# Mutating a nanobody against a DinB family protein

The target was a DinB family protein from a Chloroflexota bacterium.

Target sequence: MTPEIETYSKYIRKQIADVHAALKGLSEEQLNQRPDVPGANSGYVIATHVLGNARAWVLGIVCGQPLRRDRPGEFAAAGTYEELGKAACALSGEIDAALAVLDRSTLNDRFMPPQELWGEGEAQEITRREGLAHVLEHASMHLWQIQLTLDLISQG

Starting nanobody, with each chain numbered sequentially: QVQLQESGGGLVQAGGSLRLSCAASGSDLDGFIMDWDRQAPGKQRELVATIGSFGFTRYADSVKGRFTISRDNAKNTVYLQMNSLKPEDTAVYYCNAEDVTSPEEVLNYWGQGTQVTVSS

A model of the two together, with the target as the first chain:
Amino acid sequence: MTPEIETYSKYIRKQIADVHAALKGLSEEQLNQRPDVPGANSGYVIATHVLGNARAWVLGIVCGQPLRRDRPGEFAAAGTYEELGKAACALSGEIDAALAVLDRSTLNDRFMPPQELWGEGEAQEITRREGLAHVLEHASMHLWQIQLTLDLISQG
Amino acid sequence: QVQLQESGGGLVQAGGSLRLSCAASGSDLDGFIMDWDRQAPGKQRELVATIGSFGFTRYADSVKGRFTISRDNAKNTVYLQMNSLKPEDTAVYYCNAEDVTSPEEVLNYWGQGTQVTVSS
């Protein structure tokens, strides 16, 4: 694994771990509680969505593995802290393994991602490097969203 | 292998303040999630505060607004600033380092603990 790709793997896996750990100490009820704000998501949903995005973008879009994404299911999810931990650990291993064999010479190749793995809107041509950067940006944004979500729940 | 050493505990009157330190050796804490836990006599160990590898923080409801967790990666040290202390905060305080980025297992390292006693 090249130093650049190793850095992406390390930092994506750190963010996955932080997203899970940010929910540590919540009761199962709190973990699955939506704040009393229209359209708000539970911590469980936000974490599930972070895992789903990382899986789709790293394994599917960047590494080209065949996979399906149930993005609407991510936003309807509920479960336990331990279930999230198992999912995060498993995904972390899959990401490390997939990036270990990624050819660094392809990082700047432009391609059209599969529409079904793309988030909102029309898929756009990207590079693999941009896809990895998106995962870092996405996870960091949602980690902050989890913090706010938990603050709102503790007020109610 | 990570070794953690807590310090800064002691006896303090209710309403007072203490600052706990957790110094690490044997590994860089940069990639670790760090916790402070506490255990009062006859009670189960409970999570007090968590700080993530990117700096997010979480607190038990019983300490919110009074305690602040922070980290200084350059000094390989985690802190717990405890203000407005109550007798209920009397416990042994433990530092924990958790590395969840390993593809094999979640690895946890614990310190020896430091006693905090809050007199009424």
């Amino acid at each position: 694994m090249t130093p650049e790709i190793e850095t992406y793997s390390k930092y994506i896996r750190k963010q996955i771990a932080d997203v899970h750990a940010a929910l540590k100490g919540l009761s199962e009820e709190q973990l699955n509680q939506r704040p009393d704000v229209p359209g708000a998501n539970s911590g469980y949903v936000i974490a599930t969505h972070v895992l789903g995005n990382a899986r789709a973008w790293v394994l599917g879009i960047v590494c080209g593995q065949p996979l399906r994404r149930d993005r609407p299911g991510e936003f309807a999810a509920a479960g336990t802290y331990e279930e999230l931990g198992k999912a995060a650990c498993a995904l972390s291993g899959e990401i490390d393994a997939a990036l270990a064999v990624l050819d660094r010479s392809t990082l700047n190749d432009r391609f059209m991602p599969p529409q079904e793995l793309w988030g909102e809107g029309e898929a756009q041509e990207i590079t693999r490097r941009e896809g990895l950067a998106h995962v870092l940006e996405h996870a960091s944004m949602h980690l902050w969203q989890i913090q706010l979500t938990l603050d709102l729940i503790s007020q109610g | 292998q990570v070794q953690l050493q807590e310090s800064g505990g002691g006896l303090v009157q209710a309403g007072g303040s203490l600052r706990l330190s957790c110094a690490a050796s044997g590994s860089d804490l940069d990639g670790f999630i760090m916790d402070w836990d506490r255990q009062a006599p006859g009670k189960q160990r409970e999570l007090v505060a968590t700080i993530g590898s990117f700096g997010f923080t979480r607190y038990a409801d019983s300490v919110k607004g009074r305690f602040t967790i922070s980290r200084d990666n350059a000094k390989n040290t985690v802190y717990l600033q405890m203000n407005s202390l109550k007798p209920e905060d009397t416990a042994v305080y433990y530092c924990n380092a958790e590395d969840v980025t390993s593809p094999e297992e979640v690895l946890n390292y614990w310190g020896q603990g430091t006693q905090v006693t809050v007199s009424s």

The structures and binding effects described here, however plausible, were computed rather than measured.

## CDR2 and target Asp18

The first step mutated binder Phe56, which lay against target Asp18, Ala21, Ala22 and Gln147, to Met. The substitution reduced predicted affinity. Met touched target Leu143 and Trp144 instead, suggesting that a flexible chain covered the original patch less well than a flat ring. The starting design remained the parent, the best design so far and the basis for the next mutation.

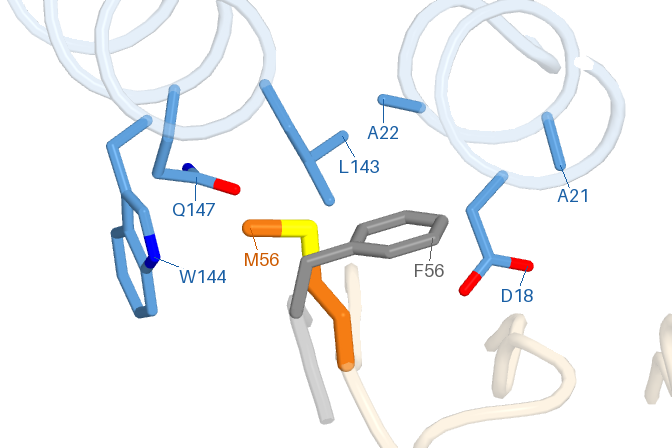
Phe56 to Met (old side chain gray, new orange), with target Asp18, Ala21, Ala22, Leu143, Trp144 and Gln147 in blue. In every panel, a dashed line is a polar contact in that particular model; the text counts only contacts that most of the models share.

Binder Ser53, which touched target Lys14 and hydrogen-bonded to Asp18, was changed to Pro. The modelled interface bound far better, and this variant became the parent. Pro rested against target Lys14, Ala17 and Asp18. Elsewhere, binder Ile33 reached target His20, while binder Asn96 and Glu98 gained hydrogen bonds to target Lys24 and Tyr81, respectively. Proline restricts the backbone and may have held CDR2 in a shape that seated the whole binder better.

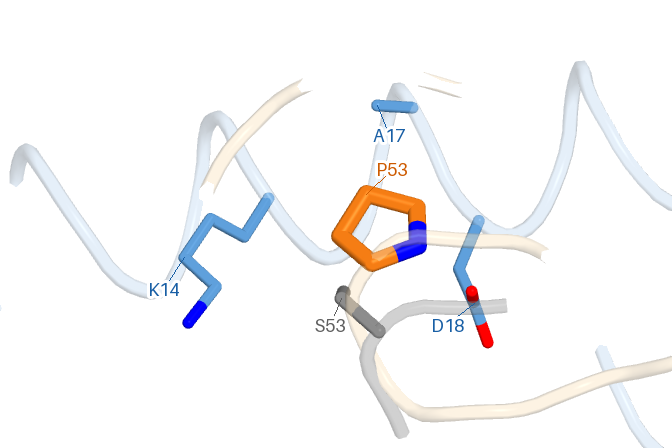
Ser53 to Pro, with target Lys14, Ala17 and Asp18.

The next step changed Pro53 to Ala, removing the ring from that same patch. The computed effect was strongly unfavorable, so Pro stayed. Ala touched target Lys14 and restored a backbone hydrogen bond to Asp18, but lost Ala17. The ring's packing and rigidity apparently mattered more than that bond.

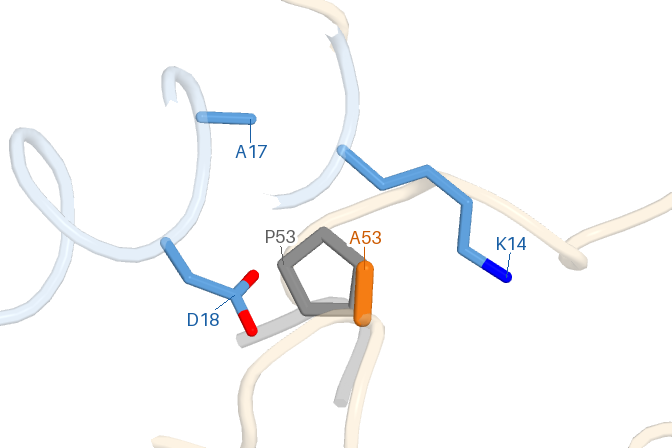
Pro53 to Ala, with target Lys14, Ala17 and Asp18.

## Around target Lys24 and Cys89

Binder Asp35, salt-bridged to target Lys24, was changed to Leu, and binder Pro103, which grazed target Cys89 and Gly93, to Asp. Predicted affinity moved sharply downward, and both were discarded. No reliable binding pose emerged, so contacts could not explain the loss or assign it to either mutation.

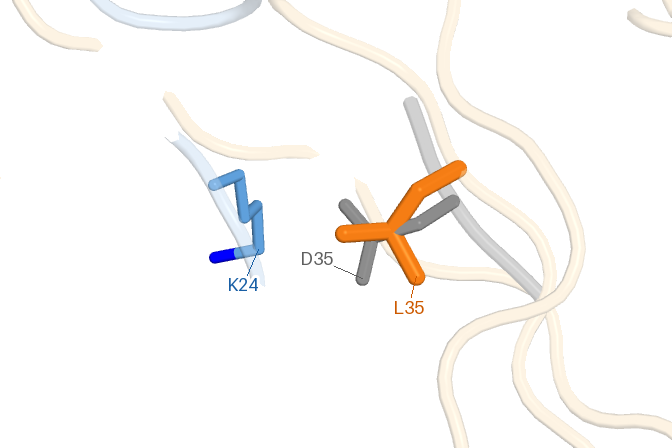
Asp35 to Leu, with target Lys24.

Binder Val100, nestled against target Ala17, His20 and Ala88, was mutated to Trp. Bearing this substitution, the binder was expected to bind much less strongly, and Val stayed. Trp kept those neighbors and pressed against target Cys89, but the backbone hydrogen bond to Cys89 disappeared, as did the contacts of binder Glu98 with target Tyr81. The bulky indole probably displaced CDR3.

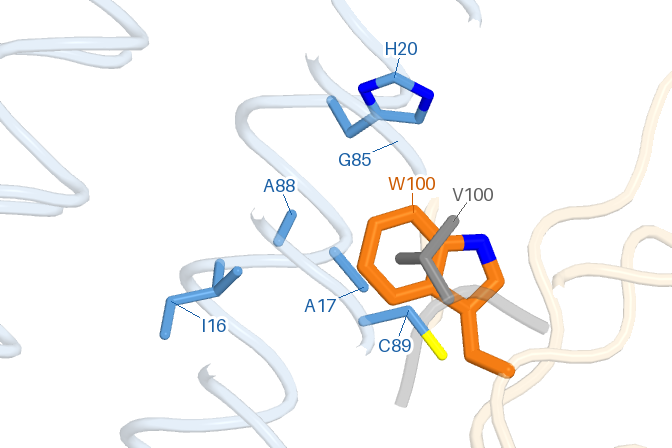
Val100 to Trp, with target Ala17, His20, Ala88 and Cys89.

Binder Thr50, only just reaching target Ala21 and Lys24, was changed to Ile. The mutation enhanced predicted affinity and was carried forward. Ile packed against both residues, and the backbones of binder Gly55 and Phe56 gained hydrogen bonds to target Asp18. A larger nonpolar side chain likely suited the alanine methyl and the lysine's hydrocarbon stem.

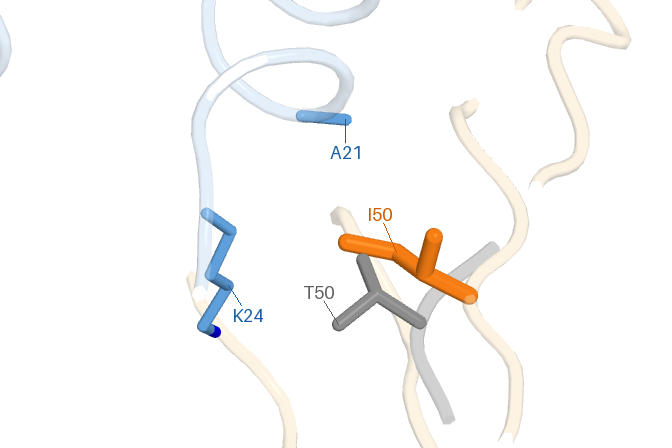
Thr50 to Ile, with target Ala21 and Lys24.

## Charged contacts and the rim

Binder Asp30, salt-bridged to target Lys10 and Lys14, was mutated to Gln, and binder Thr101, resting on target Arg13, to Pro. This interface was predicted to bind far worse, and the parent stood. Gln found no stable partner, Pro only brushed target Cys89, and binder framework residues Asp61 and Lys64 reached target Ser154 and Asp151. The binder seemed to have shifted, whether from the lost charge, the constrained loop or both.

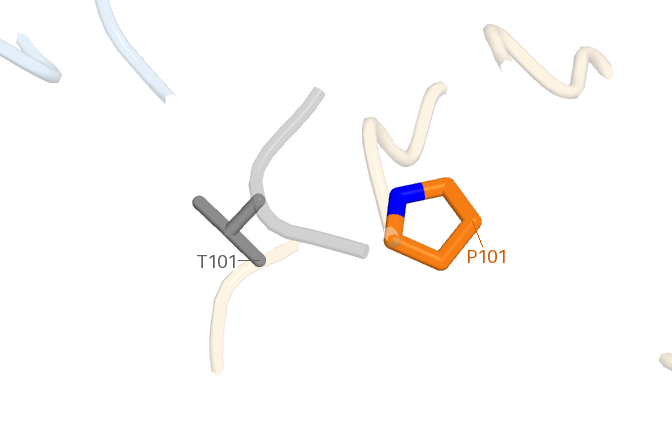
Thr101 to Pro, with the old binder laid onto the new pose.

Binder Glu98, which formed a salt bridge with target Lys24 and a hydrogen bond with Tyr81, was changed to Tyr. The modelled effect was unfavorable, so Glu stayed. The ring lay against target His20 and Tyr81, but this packing apparently could not replace the carboxylate's polar interactions.

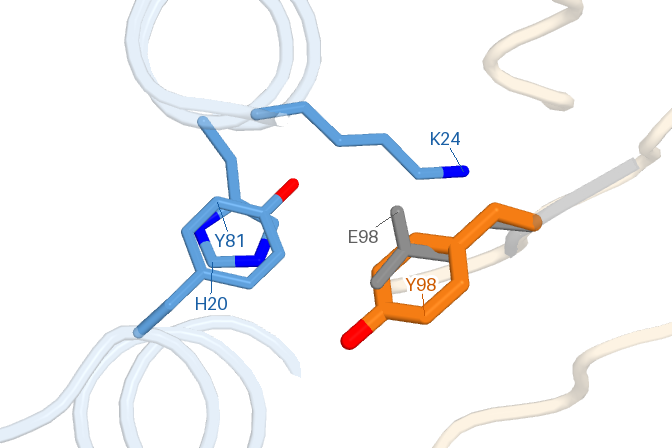
Glu98 to Tyr, with target His20, Lys24 and Tyr81.

Binder Gly55, whose backbone hydrogen-bonded to target Asp18, was mutated to Glu. Computed affinity hardly moved, and Gly was retained. The bond persisted and the added side chain found no partner, which may explain the indifference.

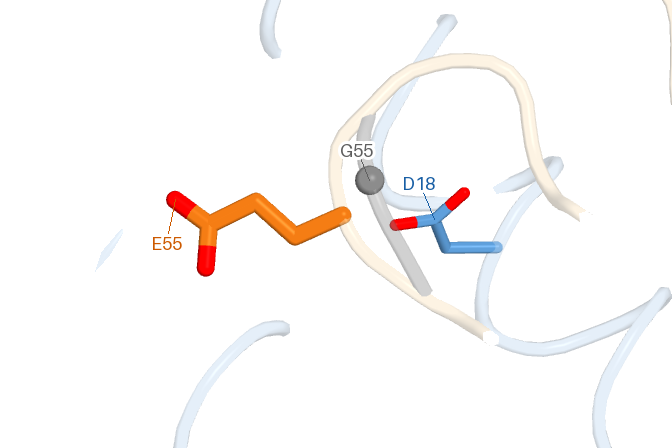
Gly55 to Glu, with target Asp18.

Binder Pro103, loosely touching target Cys89 and Gly93, was changed to Val. The binder was predicted to bind with much the same strength, leaving the parent in place. Val sat more closely against target Gly93, a contact that seemingly added little.

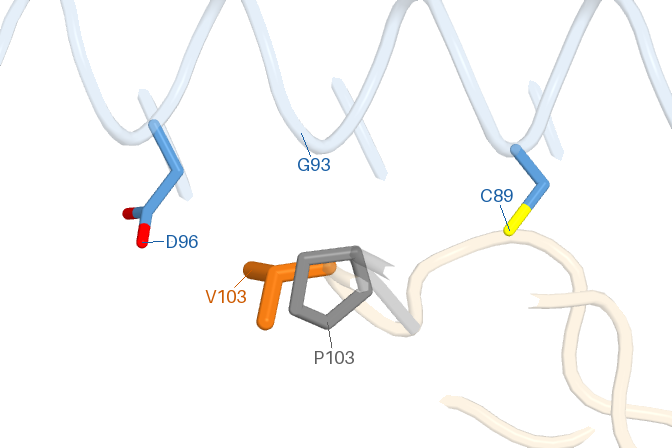
Pro103 to Val, with target Cys89, Gly93 and Asp96.

## The CDR2 aromatics and the acidic side chains

One step combined binder Phe54 to Leu with Phe56 to Tyr. Phe54 had covered target Tyr11, Lys14 and Gln15, and Phe56 target Asp18, Ala21, Ala22, Leu143 and Gln147. The pair enhanced predicted affinity and became the parent. Leu kept its predecessor's contacts, while Tyr added packing against target Trp144 and a hydrogen bond to Gln147. The new hydroxyl offered a plausible reason, although neither mutation was tried alone.

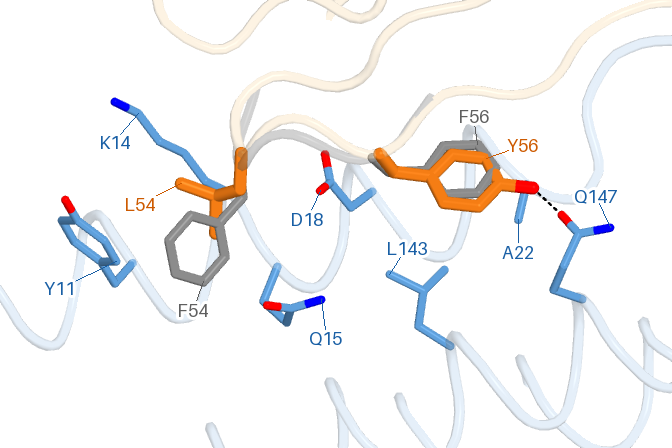
Phe54 to Leu and Phe56 to Tyr, with target Tyr11, Lys14, Asp18, Leu143 and Gln147.

Binder Asp30, paired with target Lys14, was changed to Glu, and binder Glu98, bonded to target Lys24 and Tyr81, to Trp. The modelled interface bound far worse, and neither was kept. Glu30 bridged to target Lys10 and Lys14, whereas Trp merely packed against target Lys24 and Tyr81. Given the earlier Tyr98 result, the lost polar bonds were the likelier cause.

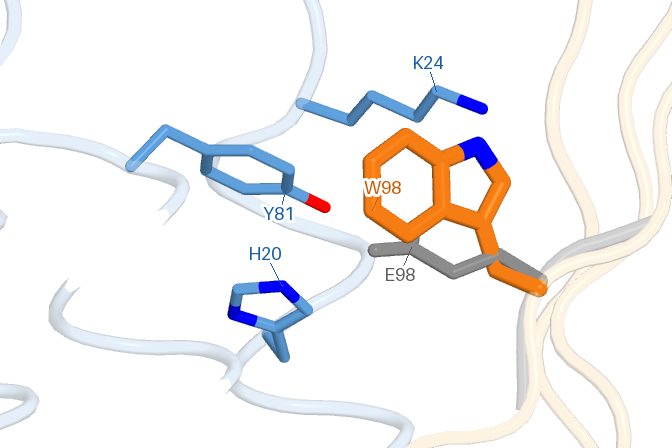
Glu98 to Trp, with target His20, Lys24 and Tyr81.

Binder Leu54, lying against target Tyr11, Lys14 and Gln15, was mutated to Tyr, and binder Glu98, the partner of target Lys24 and Tyr81, to Thr. The predicted effect was unfavorable, and the parent stood. Tyr added packing against target Asp18, but Thr scarcely reached target Lys24 and lost Tyr81. The missing glutamate was again a plausible cause, though not isolated here.

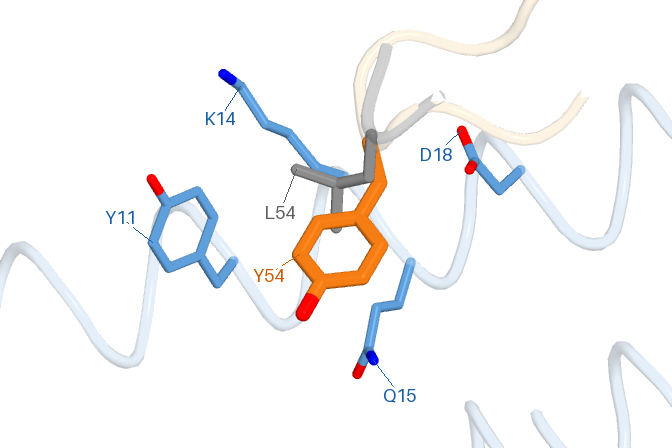
Leu54 to Tyr, with target Tyr11, Lys14, Gln15 and Asp18.

Binder Asp35, also salt-bridged to target Lys24, was changed to Thr. Computed affinity stayed about level, and Asp was retained. Thr packed against the lysine, so this salt bridge appeared dispensable, perhaps because binder Glu98 still supplied a countercharge.

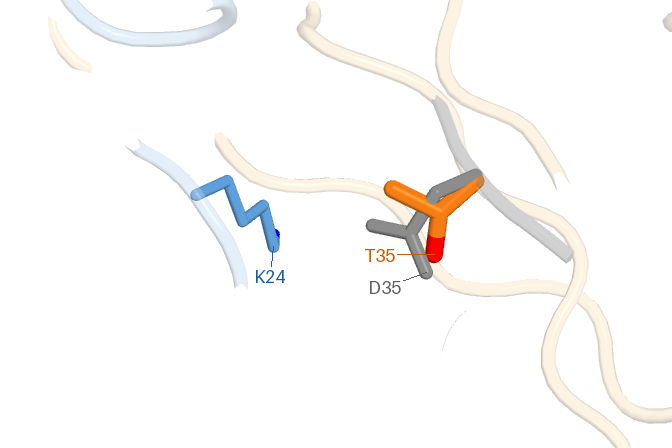
Asp35 to Thr, with target Lys24.

## Small residues of CDR2 and CDR3

Binder Pro103, skimming target Cys89 and Gly93, was mutated to Ser. The variant was expected to bind about as strongly as the parent and was not adopted. Ser only grazed target Cys89, consistent with a peripheral position.

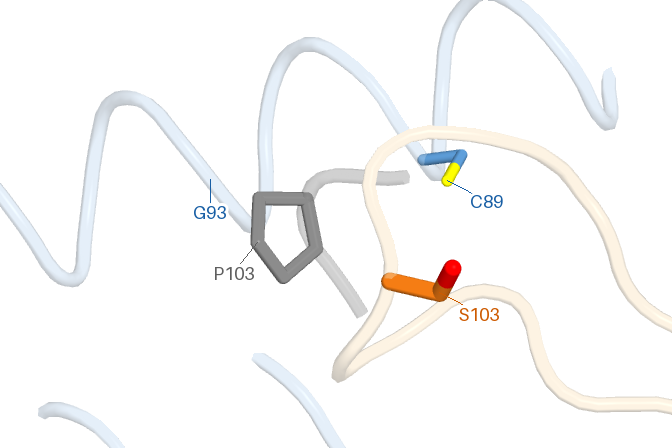
Pro103 to Ser, with target Cys89 and Gly93.

Binder Asp35, bridged to target Lys24, was again changed to Leu, now with binder Gly52 to Lys, where Gly had lightly touched target Asp18 and Ala21. The pair greatly reduced predicted affinity and was dropped. The complex was too uncertain to show why. Crowding at position 52 was possible, but Leu35 had also appeared in an earlier variant without a reliable pose.

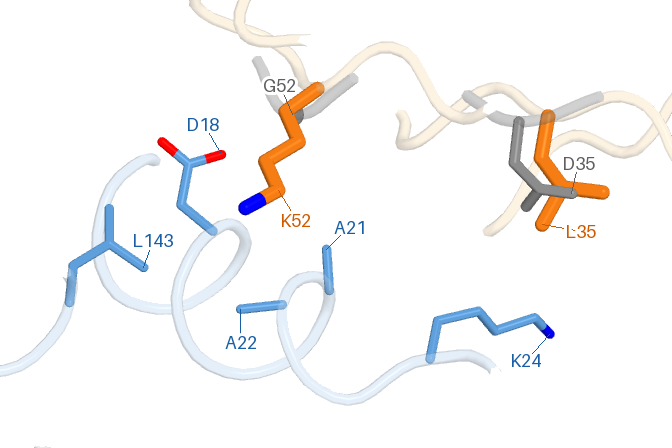
Gly52 to Lys and Asp35 to Leu, with target Asp18, Ala21, Ala22, Lys24 and Leu143.

Binder Gly52, beside target Asp18 and Ala21, was mutated to Trp, and binder Val100, against target Ala17, His20 and Ala88, to Thr. The interface was predicted to bind far worse, and the parent stood. With no dependable pose, the cause remained open: Trp may not have fitted, or polar Thr may have weakened the packing.

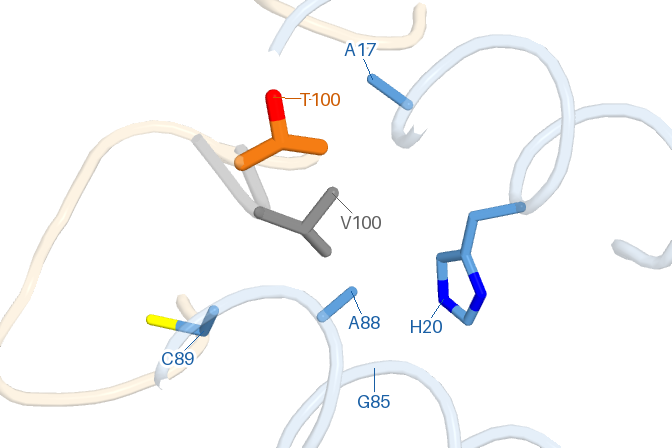
Val100 to Thr, laid onto the parent's pose, with target Ala17, His20, Gly85, Ala88 and Cys89.

Binder Gly55, by now only brushing target Asp18, was changed to Asn, and binder Ser102, just reaching target Cys89, to Arg. The computed effect was roughly neutral, and neither was kept. Asn still grazed target Asp18, and Arg skimmed target Cys89 and Ser92, probably too lightly to matter. Binder Glu98 gained a hydrogen bond to target His20 without evident benefit.

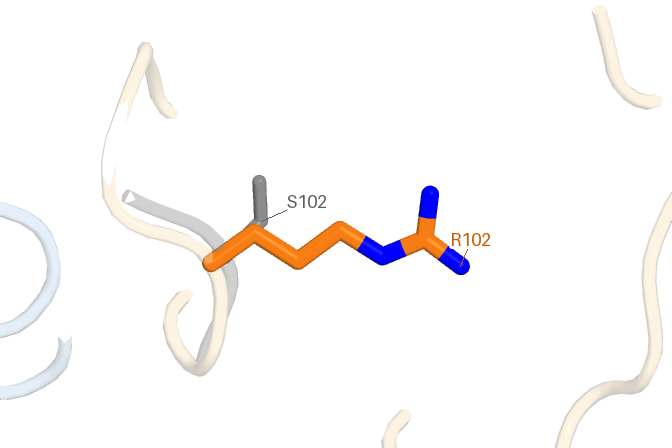
Ser102 to Arg in the binder.

## The whole interface

The best design carried Thr50 to Ile, Ser53 to Pro, Phe54 to Leu and Phe56 to Tyr, and was predicted to bind far better than the start, with a confidently modelled interface.

Final sequence: QVQLQESGGGLVQAGGSLRLSCAASGSDLDGFIMDWDRQAPGKQRELVAIIGPLGYTRYADSVKGRFTISRDNAKNTVYLQMNSLKPEDTAVYYCNAEDVTSPEEVLNYWGQGTQVTVSS

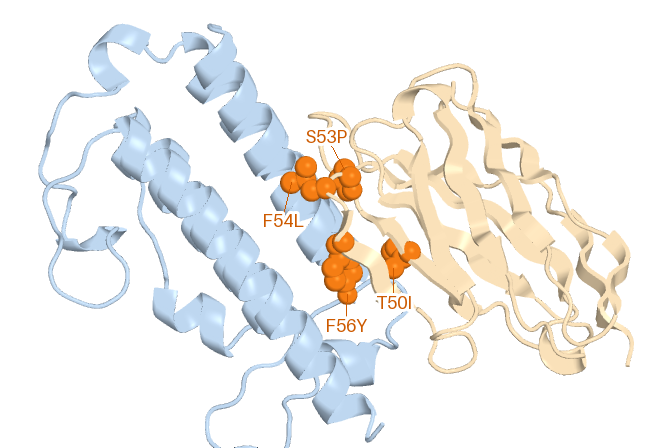
The final complex, with the target pale blue, the binder pale orange and the mutated side chains as orange spheres.

The predictions favored a CDR2 fitted closely to the target helix around Asp18: rigid Pro at binder position 53, nonpolar Ile at 50, and Leu at 54 together with aromatic Tyr at 56. In CDR3 they favored Glu at 98, bonded to target Lys24 and Tyr81, and compact Val at 100. Support for an acid at binder position 30, facing target Lys14, and for Gly at 52 came only from paired mutations.

Binder position 35 tolerated Thr, and 55, 102 and 103 accepted some changes without gain. The predictions argued against Ala at 53, Met at 56, Trp at 100 and trading the polar bonds of Glu98 for packing. Less certainly, they also disfavored Leu at 35, large side chains at 52 and Pro at 101.